# Tuning a nanobody against a VapC ribonuclease

The target is a PIN domain ribonuclease of the VapC toxin family, from Devosia.

Target sequence: MILADTSAWINHWRTPNLRFARMLANQQIVMHPFVVGELATGSLKERHKTLLGLRRMYTLRPVAHDDVLDLMEARGLFSRGVGYMDLHLLAAALANPPVRIMTDDRRFGLVVGEFGLLA

The binder is a nanobody of 121 residues.

Starting sequence: EVQLVESGGGTVQPGGSLRLSCEVSGTISFIFRMGWDRQAPGKQRELVATILFSGRTNYADSVKGRFAISRDKDKNTVYLEMNNLKPEDTAVYYCDVIAFGSGSRGATHSWGQGTQVTVSS

Here is the predicted structure of the unmutated complex.
Amino acid sequence: MILADTSAWINHWRTPNLRFARMLANQQIVMHPFVVGELATGSLKERHKTLLGLRRMYTLRPVAHDDVLDLMEARGLFSRGVGYMDLHLLAAALANPPVRIMTDDRRFGLVVGEFGLLA
Amino acid sequence: EVQLVESGGGTVQPGGSLRLSCEVSGTISFIFRMGWDRQAPGKQRELVATILFSGRTNYADSVKGRFAISRDKDKNTVYLEMNNLKPEDTAVYYCDVIAFGSGSRGATHSWGQGTQVTVSS
């Protein structure tokens, strides 16, 4: 099971990837509410159809805000060029083994890789 | 490697109490979550309770108010206090942990061998 971050979804839509498309069709991609939220702020082709499809995916429950902050402190994840939303995705994957993270963001990819979660 | 050893299971009458323990050992640098699942005969395994590294707890609705999860940070041990037990609580109870060590493997999810809890009327 793969949690794709916003960067991975945007890259797929710009430059379609057969591997990503197969994983999506086989229900191997899981969603996070914050990824839906970030994608929804953009210009989406066939917006209503696209959002309906995203909201119907198997969706991980967000980890509580204070637990994400505690994770950041416990693991020294500040000052590394990753955002609060990125850390929410990391926490959600940690809470749901064997979920791994797919990202095209280099800095987030390095952090995810340190946890052994990089797809 | 991580090893989990459950104890404290047994047979009790309805309304009784039990305390389960699980000792976690091995090469561990950080425990993200500890918890308990259970599996009754012919049913799927279900989540019972979890405790995060922060101390935050979560419970299945079927056990909320009757069960309490806690941990001993010094011993890497998690406990499940089970009160007002009902026949539907009869199951094998599995301790679980999400943790990672200093290796390249990252986070792992591990389970113990289970301990039987039987609530007989």

The site is a mostly helical surface where the target's acidic Asp67 and Asp70 border a nonpolar patch of Leu71, Ala74, Leu94, Ala95, Pro97 and Phe115. The binder reaches it with its three variable loops, CDR1, CDR2 and CDR3. Numbering is sequential along each chain and follows no antibody scheme.

All structures and binding outcomes here are computed predictions, with nothing measured in an assay. Each candidate mutates the reference, meaning the best design so far, and replaces it only by doing better.

## Isoleucine 98 to leucine, glycine 106 to arginine

Q: Is the binder predicted to hold the target more tightly or more loosely with isoleucine 98 to leucine and glycine 106 to arginine?

A: More loosely. In the reference's CDR3, Ile98 rests on the target's Ala95 and Pro97, while Gly106 grazes the target's Phe115 and Gly116. The candidate cannot be placed reliably, so neither mutation can be singled out.

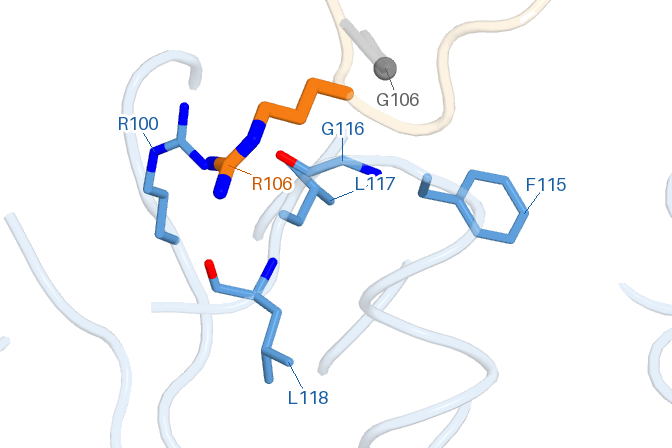
Glycine 106 to arginine, overlaid on the earlier pose near the target's Arg100, Phe115 and Gly116, with the old residue gray, the new one orange and target residues blue. Throughout, dashed lines are the polar contacts of just the one model drawn; some don't hold up in repeat predictions, and the text doesn't count them.

## Phenylalanine 30 to isoleucine

Q: Would phenylalanine 30 to isoleucine make the binder better?

A: Probably not; it looks worse. Phe30 in CDR1 lies against the target's Leu71, Ala74 and Arg75. Isoleucine may cover less of that surface than a flat ring does, though the candidate's position is too uncertain to confirm this.

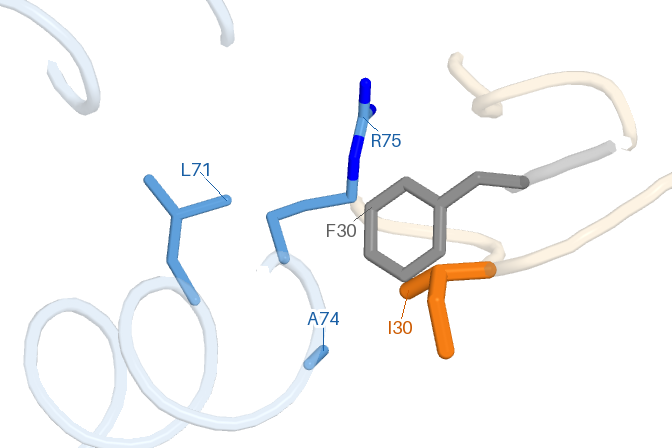
Phenylalanine 30 to isoleucine, with the target's Leu71, Ala74 and Arg75.

## Arginine 56 to lysine

Q: Would predicted binding be better or worse after arginine 56 to lysine?

A: Worse, apparently. Arg56 in CDR2 forms a salt bridge with the target's Asp67. Lysine keeps the positive charge, but no trustworthy pose emerges, so the contacts leave the drop unexplained.

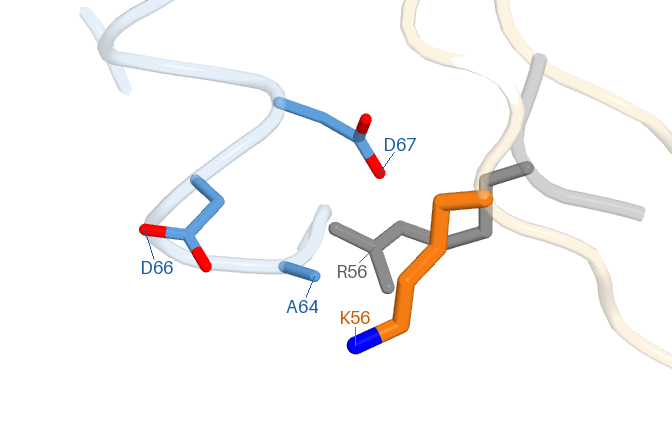
Arginine 56 to lysine, with the target's Ala64, Asp66 and Asp67.

## Isoleucine 98 to valine

Q: Does isoleucine 98 to valine tighten or loosen the modelled binding?

A: It tightens it, and this candidate becomes the reference. Ile98 touches the target's Ala95 and Pro97, whereas Val98 touches Leu94 and Pro97. The binder's Arg33 also settles against the target's Ala95 and Pro97. Valine is one carbon smaller, which may let the surfaces sit closer.

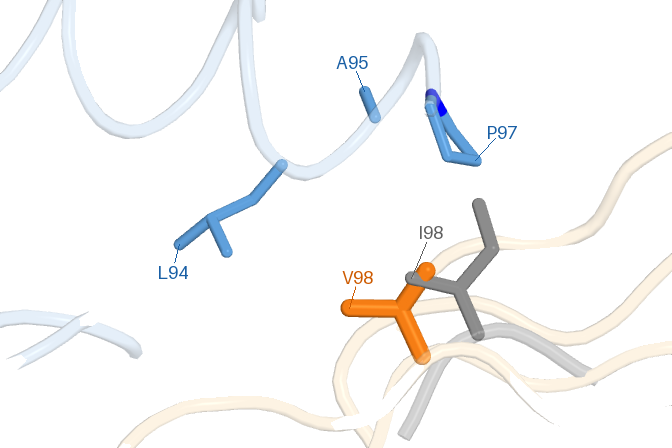
Isoleucine 98 to valine, with the target's Leu94, Ala95 and Pro97.

## Leucine 52 to glutamine

Q: Would leucine 52 to glutamine improve the design?

A: Probably not; it looks far worse. Leu52 in CDR2 leans on the target's Asp67, and the glutamine candidate finds no dependable placement. A polar amide may be a poor substitute where a nonpolar side chain supplies the packing.

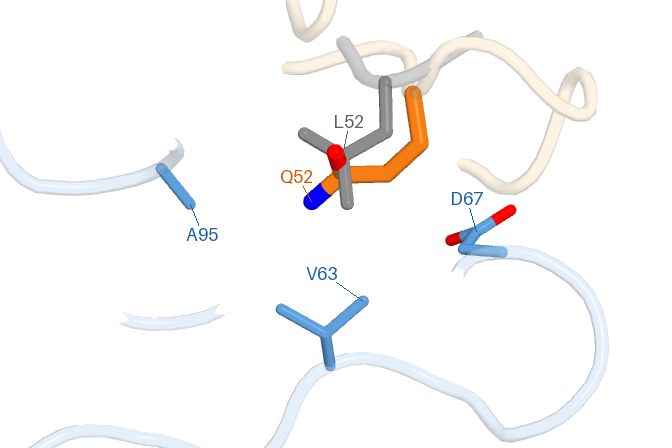
Leucine 52 to glutamine, with the target's Val63, Asp67 and Ala95.

## Arginine 56 to glycine

Q: Would the binder be expected to bind better or worse after arginine 56 to glycine?

A: Far better, so Gly56 is carried forward. Arg56 touches the target's Ala64 and pairs with Asp67, which glycine only brushes. The binder's Ser54 loses its hydrogen bond to that aspartate but meets the target's Asp66. Meanwhile, the binder's Phe53 bonds to Asp67 through its backbone, and its Phe32 packs against the same residue.

Removing the long side chain, which lysine does not do, seems to let the loop settle around Asp67, repaying the lost salt bridge.

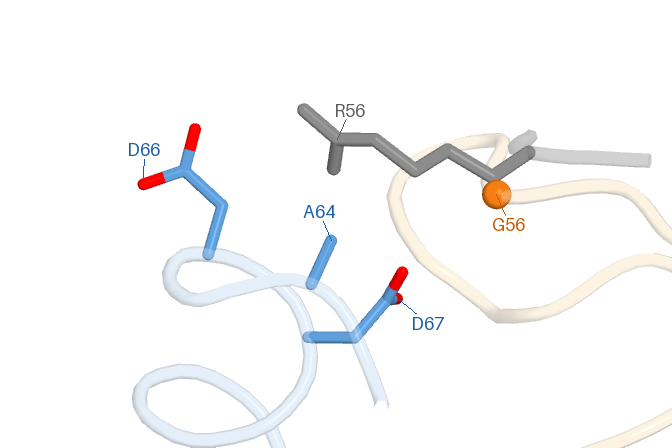
Arginine 56 to glycine, with the target's Ala64, Asp66 and Asp67.

## Phenylalanine 32 to tyrosine

Q: Is the predicted grip tighter or looser with phenylalanine 32 to tyrosine?

A: Much looser. Phe32 in CDR1 nestles among the target's Asp67, Leu71, Ala91, Leu94 and Ala95. Tyrosine adds a hydrogen bond to the backbone of Asp67 but loses Ala95, and the binder's Phe30 comes off the target's Leu71. This largely nonpolar pocket appears to have little room for a hydroxyl.

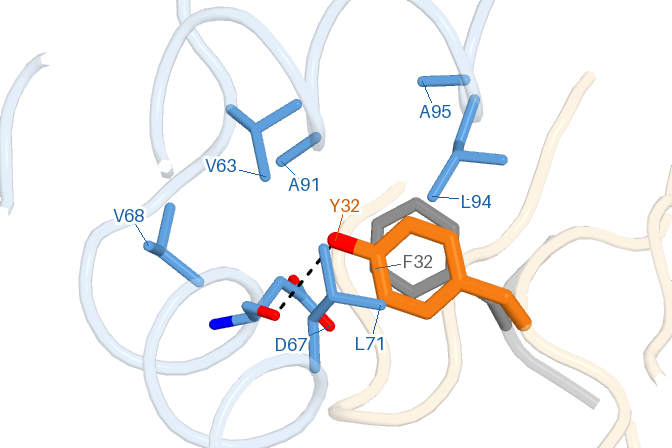
Phenylalanine 32 to tyrosine, with the target's Asp67, Leu71, Ala91, Leu94 and Ala95.

## Glycine 106 to alanine

Q: Would glycine 106 to alanine make the binder better?

A: Probably, yes, and the reference now includes it. Gly106 only skims the target's Glu114 and Phe115. Ala106 pairs backbone to backbone with Glu114, and the binder's Ala107 does likewise with Phe115. Alanine is less flexible than glycine and may steady CDR3 in this arrangement.

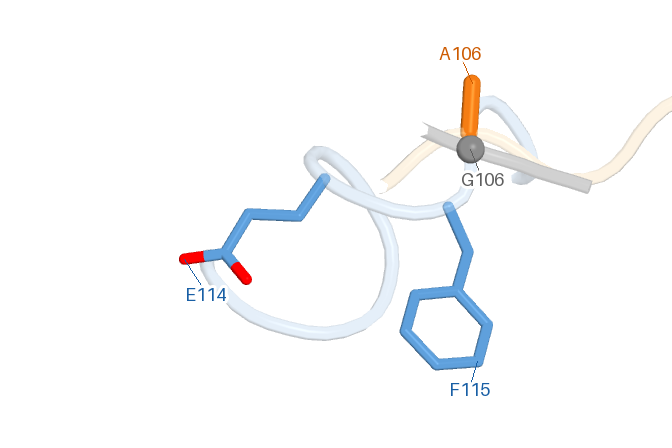
Glycine 106 to alanine, with the target's Glu114 and Phe115.

## Asparagine 58 to glutamate

Q: Would modelled binding be better or worse after asparagine 58 to glutamate?

A: Neither; it should be similar, so Asn58 stays. This CDR2 residue hydrogen bonds to the target's Arg61, and glutamate makes a salt bridge instead. Elsewhere, the binder's Arg105 loses its bond to the backbone of the target's Arg75. The changes may cancel, or the charge pair may simply add little.

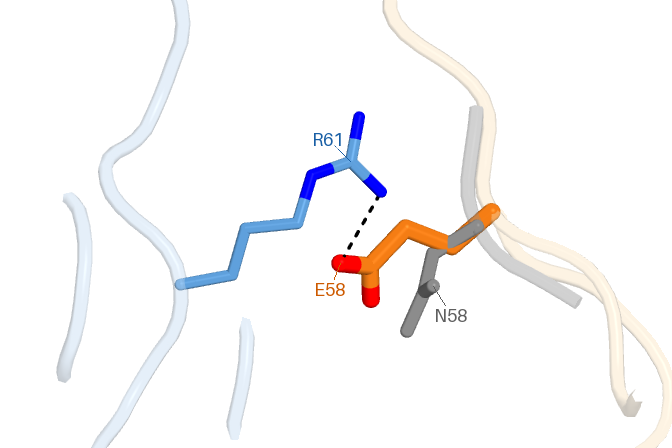
Asparagine 58 to glutamate, with the target's Arg61.

## Phenylalanine 53 to serine

Q: Does phenylalanine 53 to serine give tighter or looser binding in the prediction?

A: Neither; it comes out about the same, and the reference stands. Phe53 in CDR2 lies on the target's Asp70. Serine keeps the backbone bond to the target's Asp67 and adds side-chain hydrogen bonds to both aspartates, while the binder's Ser54 shifts its bonding from Asp70 to Asp67. Polar contacts seem to make up for the ring.

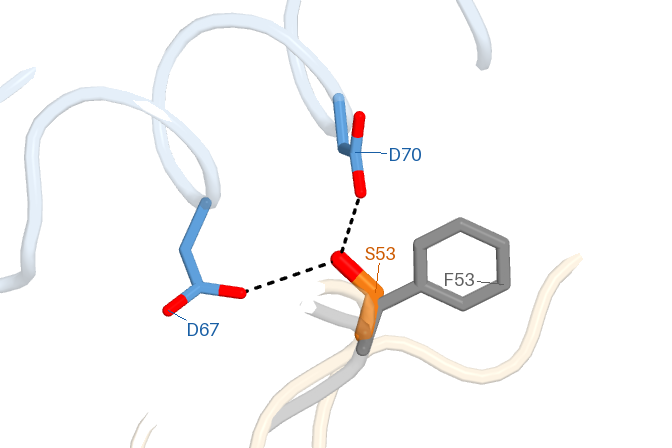
Phenylalanine 53 to serine, with the target's Asp67 and Asp70.

## Serine 29 to arginine, phenylalanine 30 to leucine

Q: Would serine 29 to arginine together with phenylalanine 30 to leucine help?

A: Probably not; the pair looks far worse. In CDR1, Arg29 hardly reaches the target's Arg75, just like Ser29. Leu30 touches that arginine but gives up the target's Leu71 and Ala74, and the binder's Phe53 loses its backbone bond to the target's Asp67. Lost packing is a plausible cause, but this candidate cannot separate the mutations.

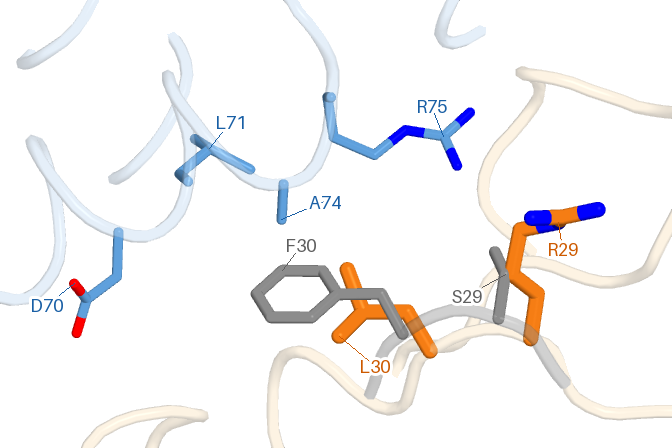
Serine 29 to arginine and phenylalanine 30 to leucine, with the target's Asp70, Leu71, Ala74 and Arg75.

## Phenylalanine 53 to serine, serine 54 to alanine

Q: Would predicted binding be better or worse after phenylalanine 53 to serine plus serine 54 to alanine?

A: Better, and both mutations enter the reference. Ser53 hydrogen bonds to the target's Asp70, where the ring used to rest. Ala54 lacks serine's bond to Asp70 but packs against it, as well as against the target's Asp66 and Asp67. The binder's Gly55 gains a backbone bond to Asp67.

Since Ser53 alone makes little difference, Ala54 appears to tip the balance, at least with Ser53 beside it.

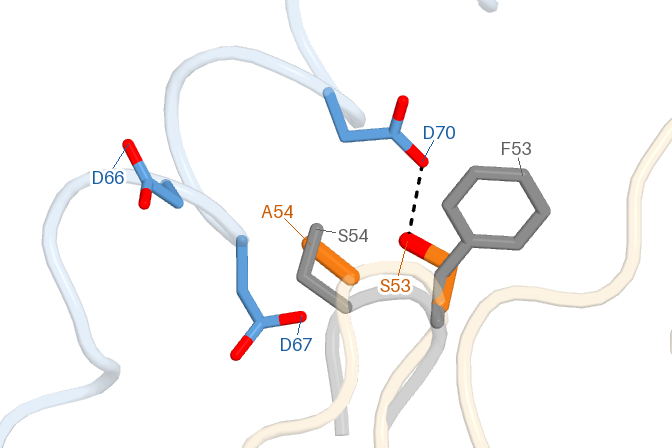
Phenylalanine 53 to serine and serine 54 to alanine, with the target's Asp66, Asp67 and Asp70.

## Valine 98 to glutamine, phenylalanine 100 to tyrosine

Q: Is binding computed to be tighter or looser with valine 98 to glutamine and phenylalanine 100 to tyrosine?

A: Much looser. In CDR3, Gln98 bonds to the backbone of the target's Leu94 but loses valine's contact with Pro97. Tyr100 keeps the target's Arg75 and Phe115 but leaves Leu94. Both mutations bring polar groups to a nonpolar patch, and either or both could be responsible.

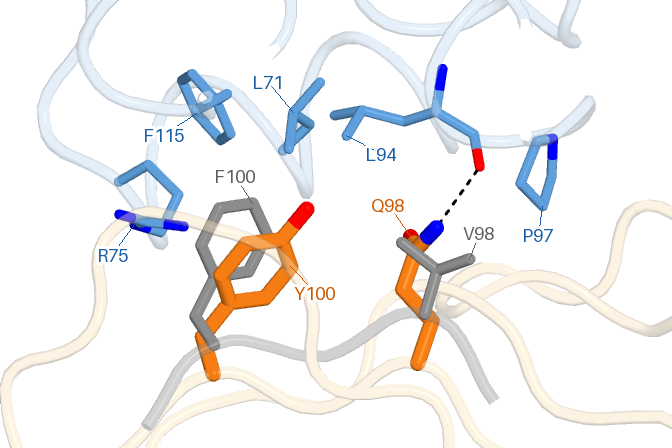
Valine 98 to glutamine and phenylalanine 100 to tyrosine, with the target's Arg75, Leu94, Pro97 and Phe115.

## Phenylalanine 30 to leucine

Q: Would phenylalanine 30 to leucine, on its own, make the binder better?

A: Probably not; it looks worse. Phe30 now spans the target's Asp70, Leu71, Ala74 and Arg75, while leucine reaches only Ala74 and Arg75. The binder's Phe32 also slips off the target's Ala95. As with isoleucine, being nonpolar seems insufficient without the ring's breadth.

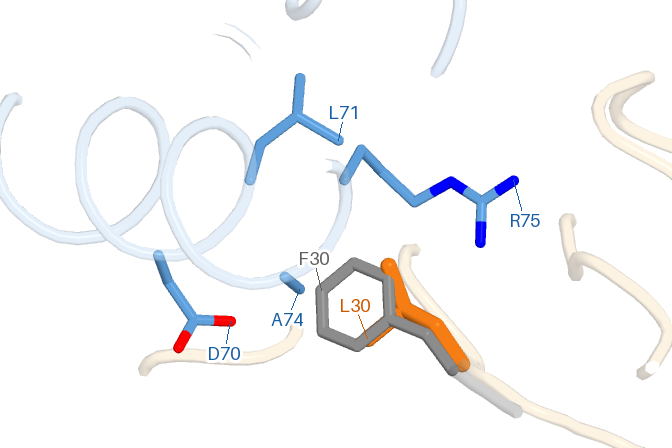
Phenylalanine 30 to leucine, with the target's Asp70, Leu71, Ala74 and Arg75.

## Valine 98 to alanine

Q: Would the modelled binder hold on better or worse after valine 98 to alanine?

A: Worse, apparently. Val98 sits against the target's Leu94 and Pro97, which alanine scarcely reaches. With isoleucine seemingly too large and alanine too small, valine looks like the best fit of the three.

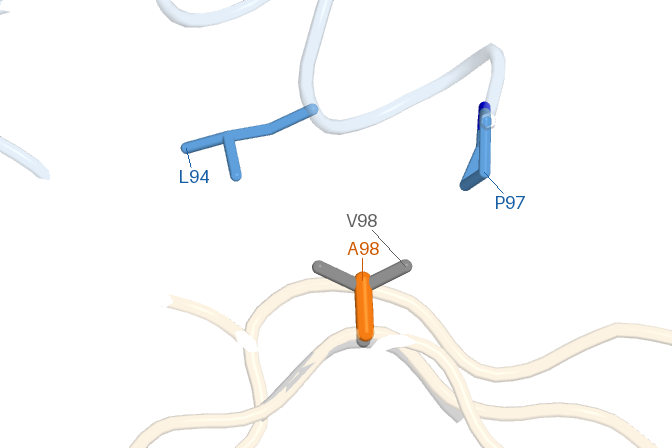
Valine 98 to alanine, with the target's Leu94 and Pro97.

## Phenylalanine 30 to proline

Q: Does phenylalanine 30 to proline tighten or loosen the predicted binding?

A: It loosens it greatly. Pro30 keeps no lasting contact with the target helix that the ring covers, from Asp70 to Arg75. The binder's Phe100 picks up the target's Leu71, but Gly55 and Val98 of the binder lose their holds on the target's Asp67 and Leu94, respectively. Proline removes the ring and may also distort CDR1.

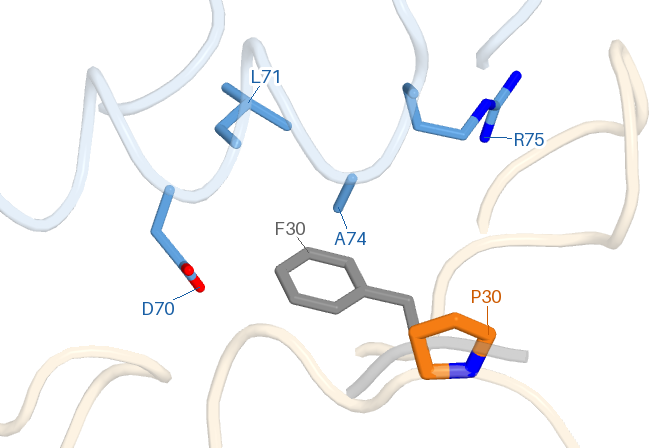
Phenylalanine 30 to proline, with the target's Asp70, Leu71, Ala74 and Arg75.

## Arginine 33 to tryptophan

Q: Would arginine 33 to tryptophan improve the binder?

A: Probably not; it looks far worse. Arg33 in CDR1 lies along the target's Ala95 and Pro97 and bonds to the backbone of Ala95. Tryptophan keeps that packing but bonds to the backbone of the target's Leu94 instead. The binder's Leu52, Gly55 and Val98 all lose contacts, suggesting that the rigid rings push their neighbours out of place.

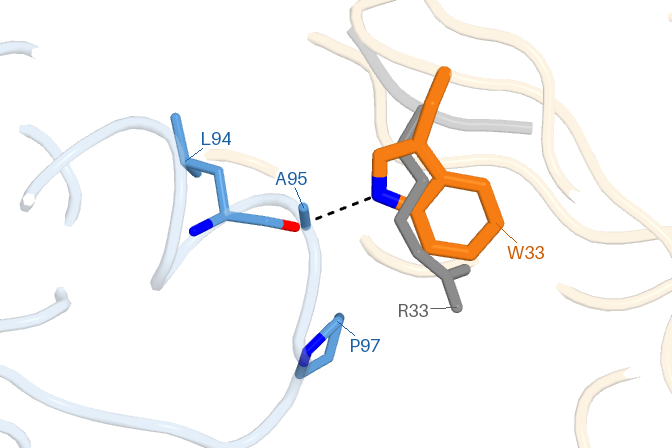
Arginine 33 to tryptophan, with the target's Leu94, Ala95 and Pro97.

## The resulting design

The best design combines phenylalanine 53 to serine, serine 54 to alanine, arginine 56 to glycine, isoleucine 98 to valine and glycine 106 to alanine. It is predicted to bind far better than the starting nanobody, and its interface is modelled with confidence.

Final sequence: EVQLVESGGGTVQPGGSLRLSCEVSGTISFIFRMGWDRQAPGKQRELVATILSAGGTNYADSVKGRFAISRDKDKNTVYLEMNNLKPEDTAVYYCDVVAFGSGSRAATHSWGQGTQVTVSS

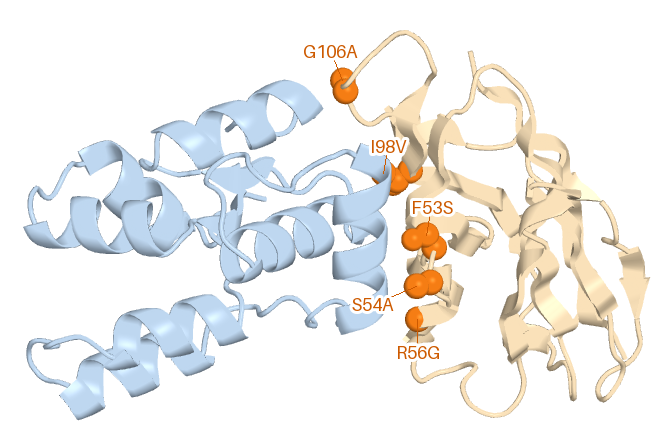
The whole final complex, with the target pale blue, the binder pale orange and side chains that differ from the start as orange spheres.

## What this target wants from a binder

On the target's nonpolar patch, the predictions favor closely fitted hydrophobic side chains. The binder's Phe30 covers the helix around the target's Leu71, its Phe32 fills the adjoining pocket, and its Val98 and Phe100 meet the target's Leu94. Leu52 and Arg33 of the binder flank the target's Ala95, with the arginine bonding to its backbone.

At the target's aspartates, they favor a compact CDR2: Ser53 bonds to Asp70, and the backbone from Ser53 through Ala54 and Gly55 to Gly56 bonds to Asp67. In CDR3, they favor alanine over glycine at 106, with backbone pairing to the target's Glu114 and Phe115.

The predictions argue against smaller nonaromatic residues at binder position 30, tyrosine at 32, tryptophan at 33, glutamine at 52, long positive side chains at 56 and alanine at 98. Throughout, a new hydrogen bond or salt bridge seems to count for little unless the surrounding fit is preserved.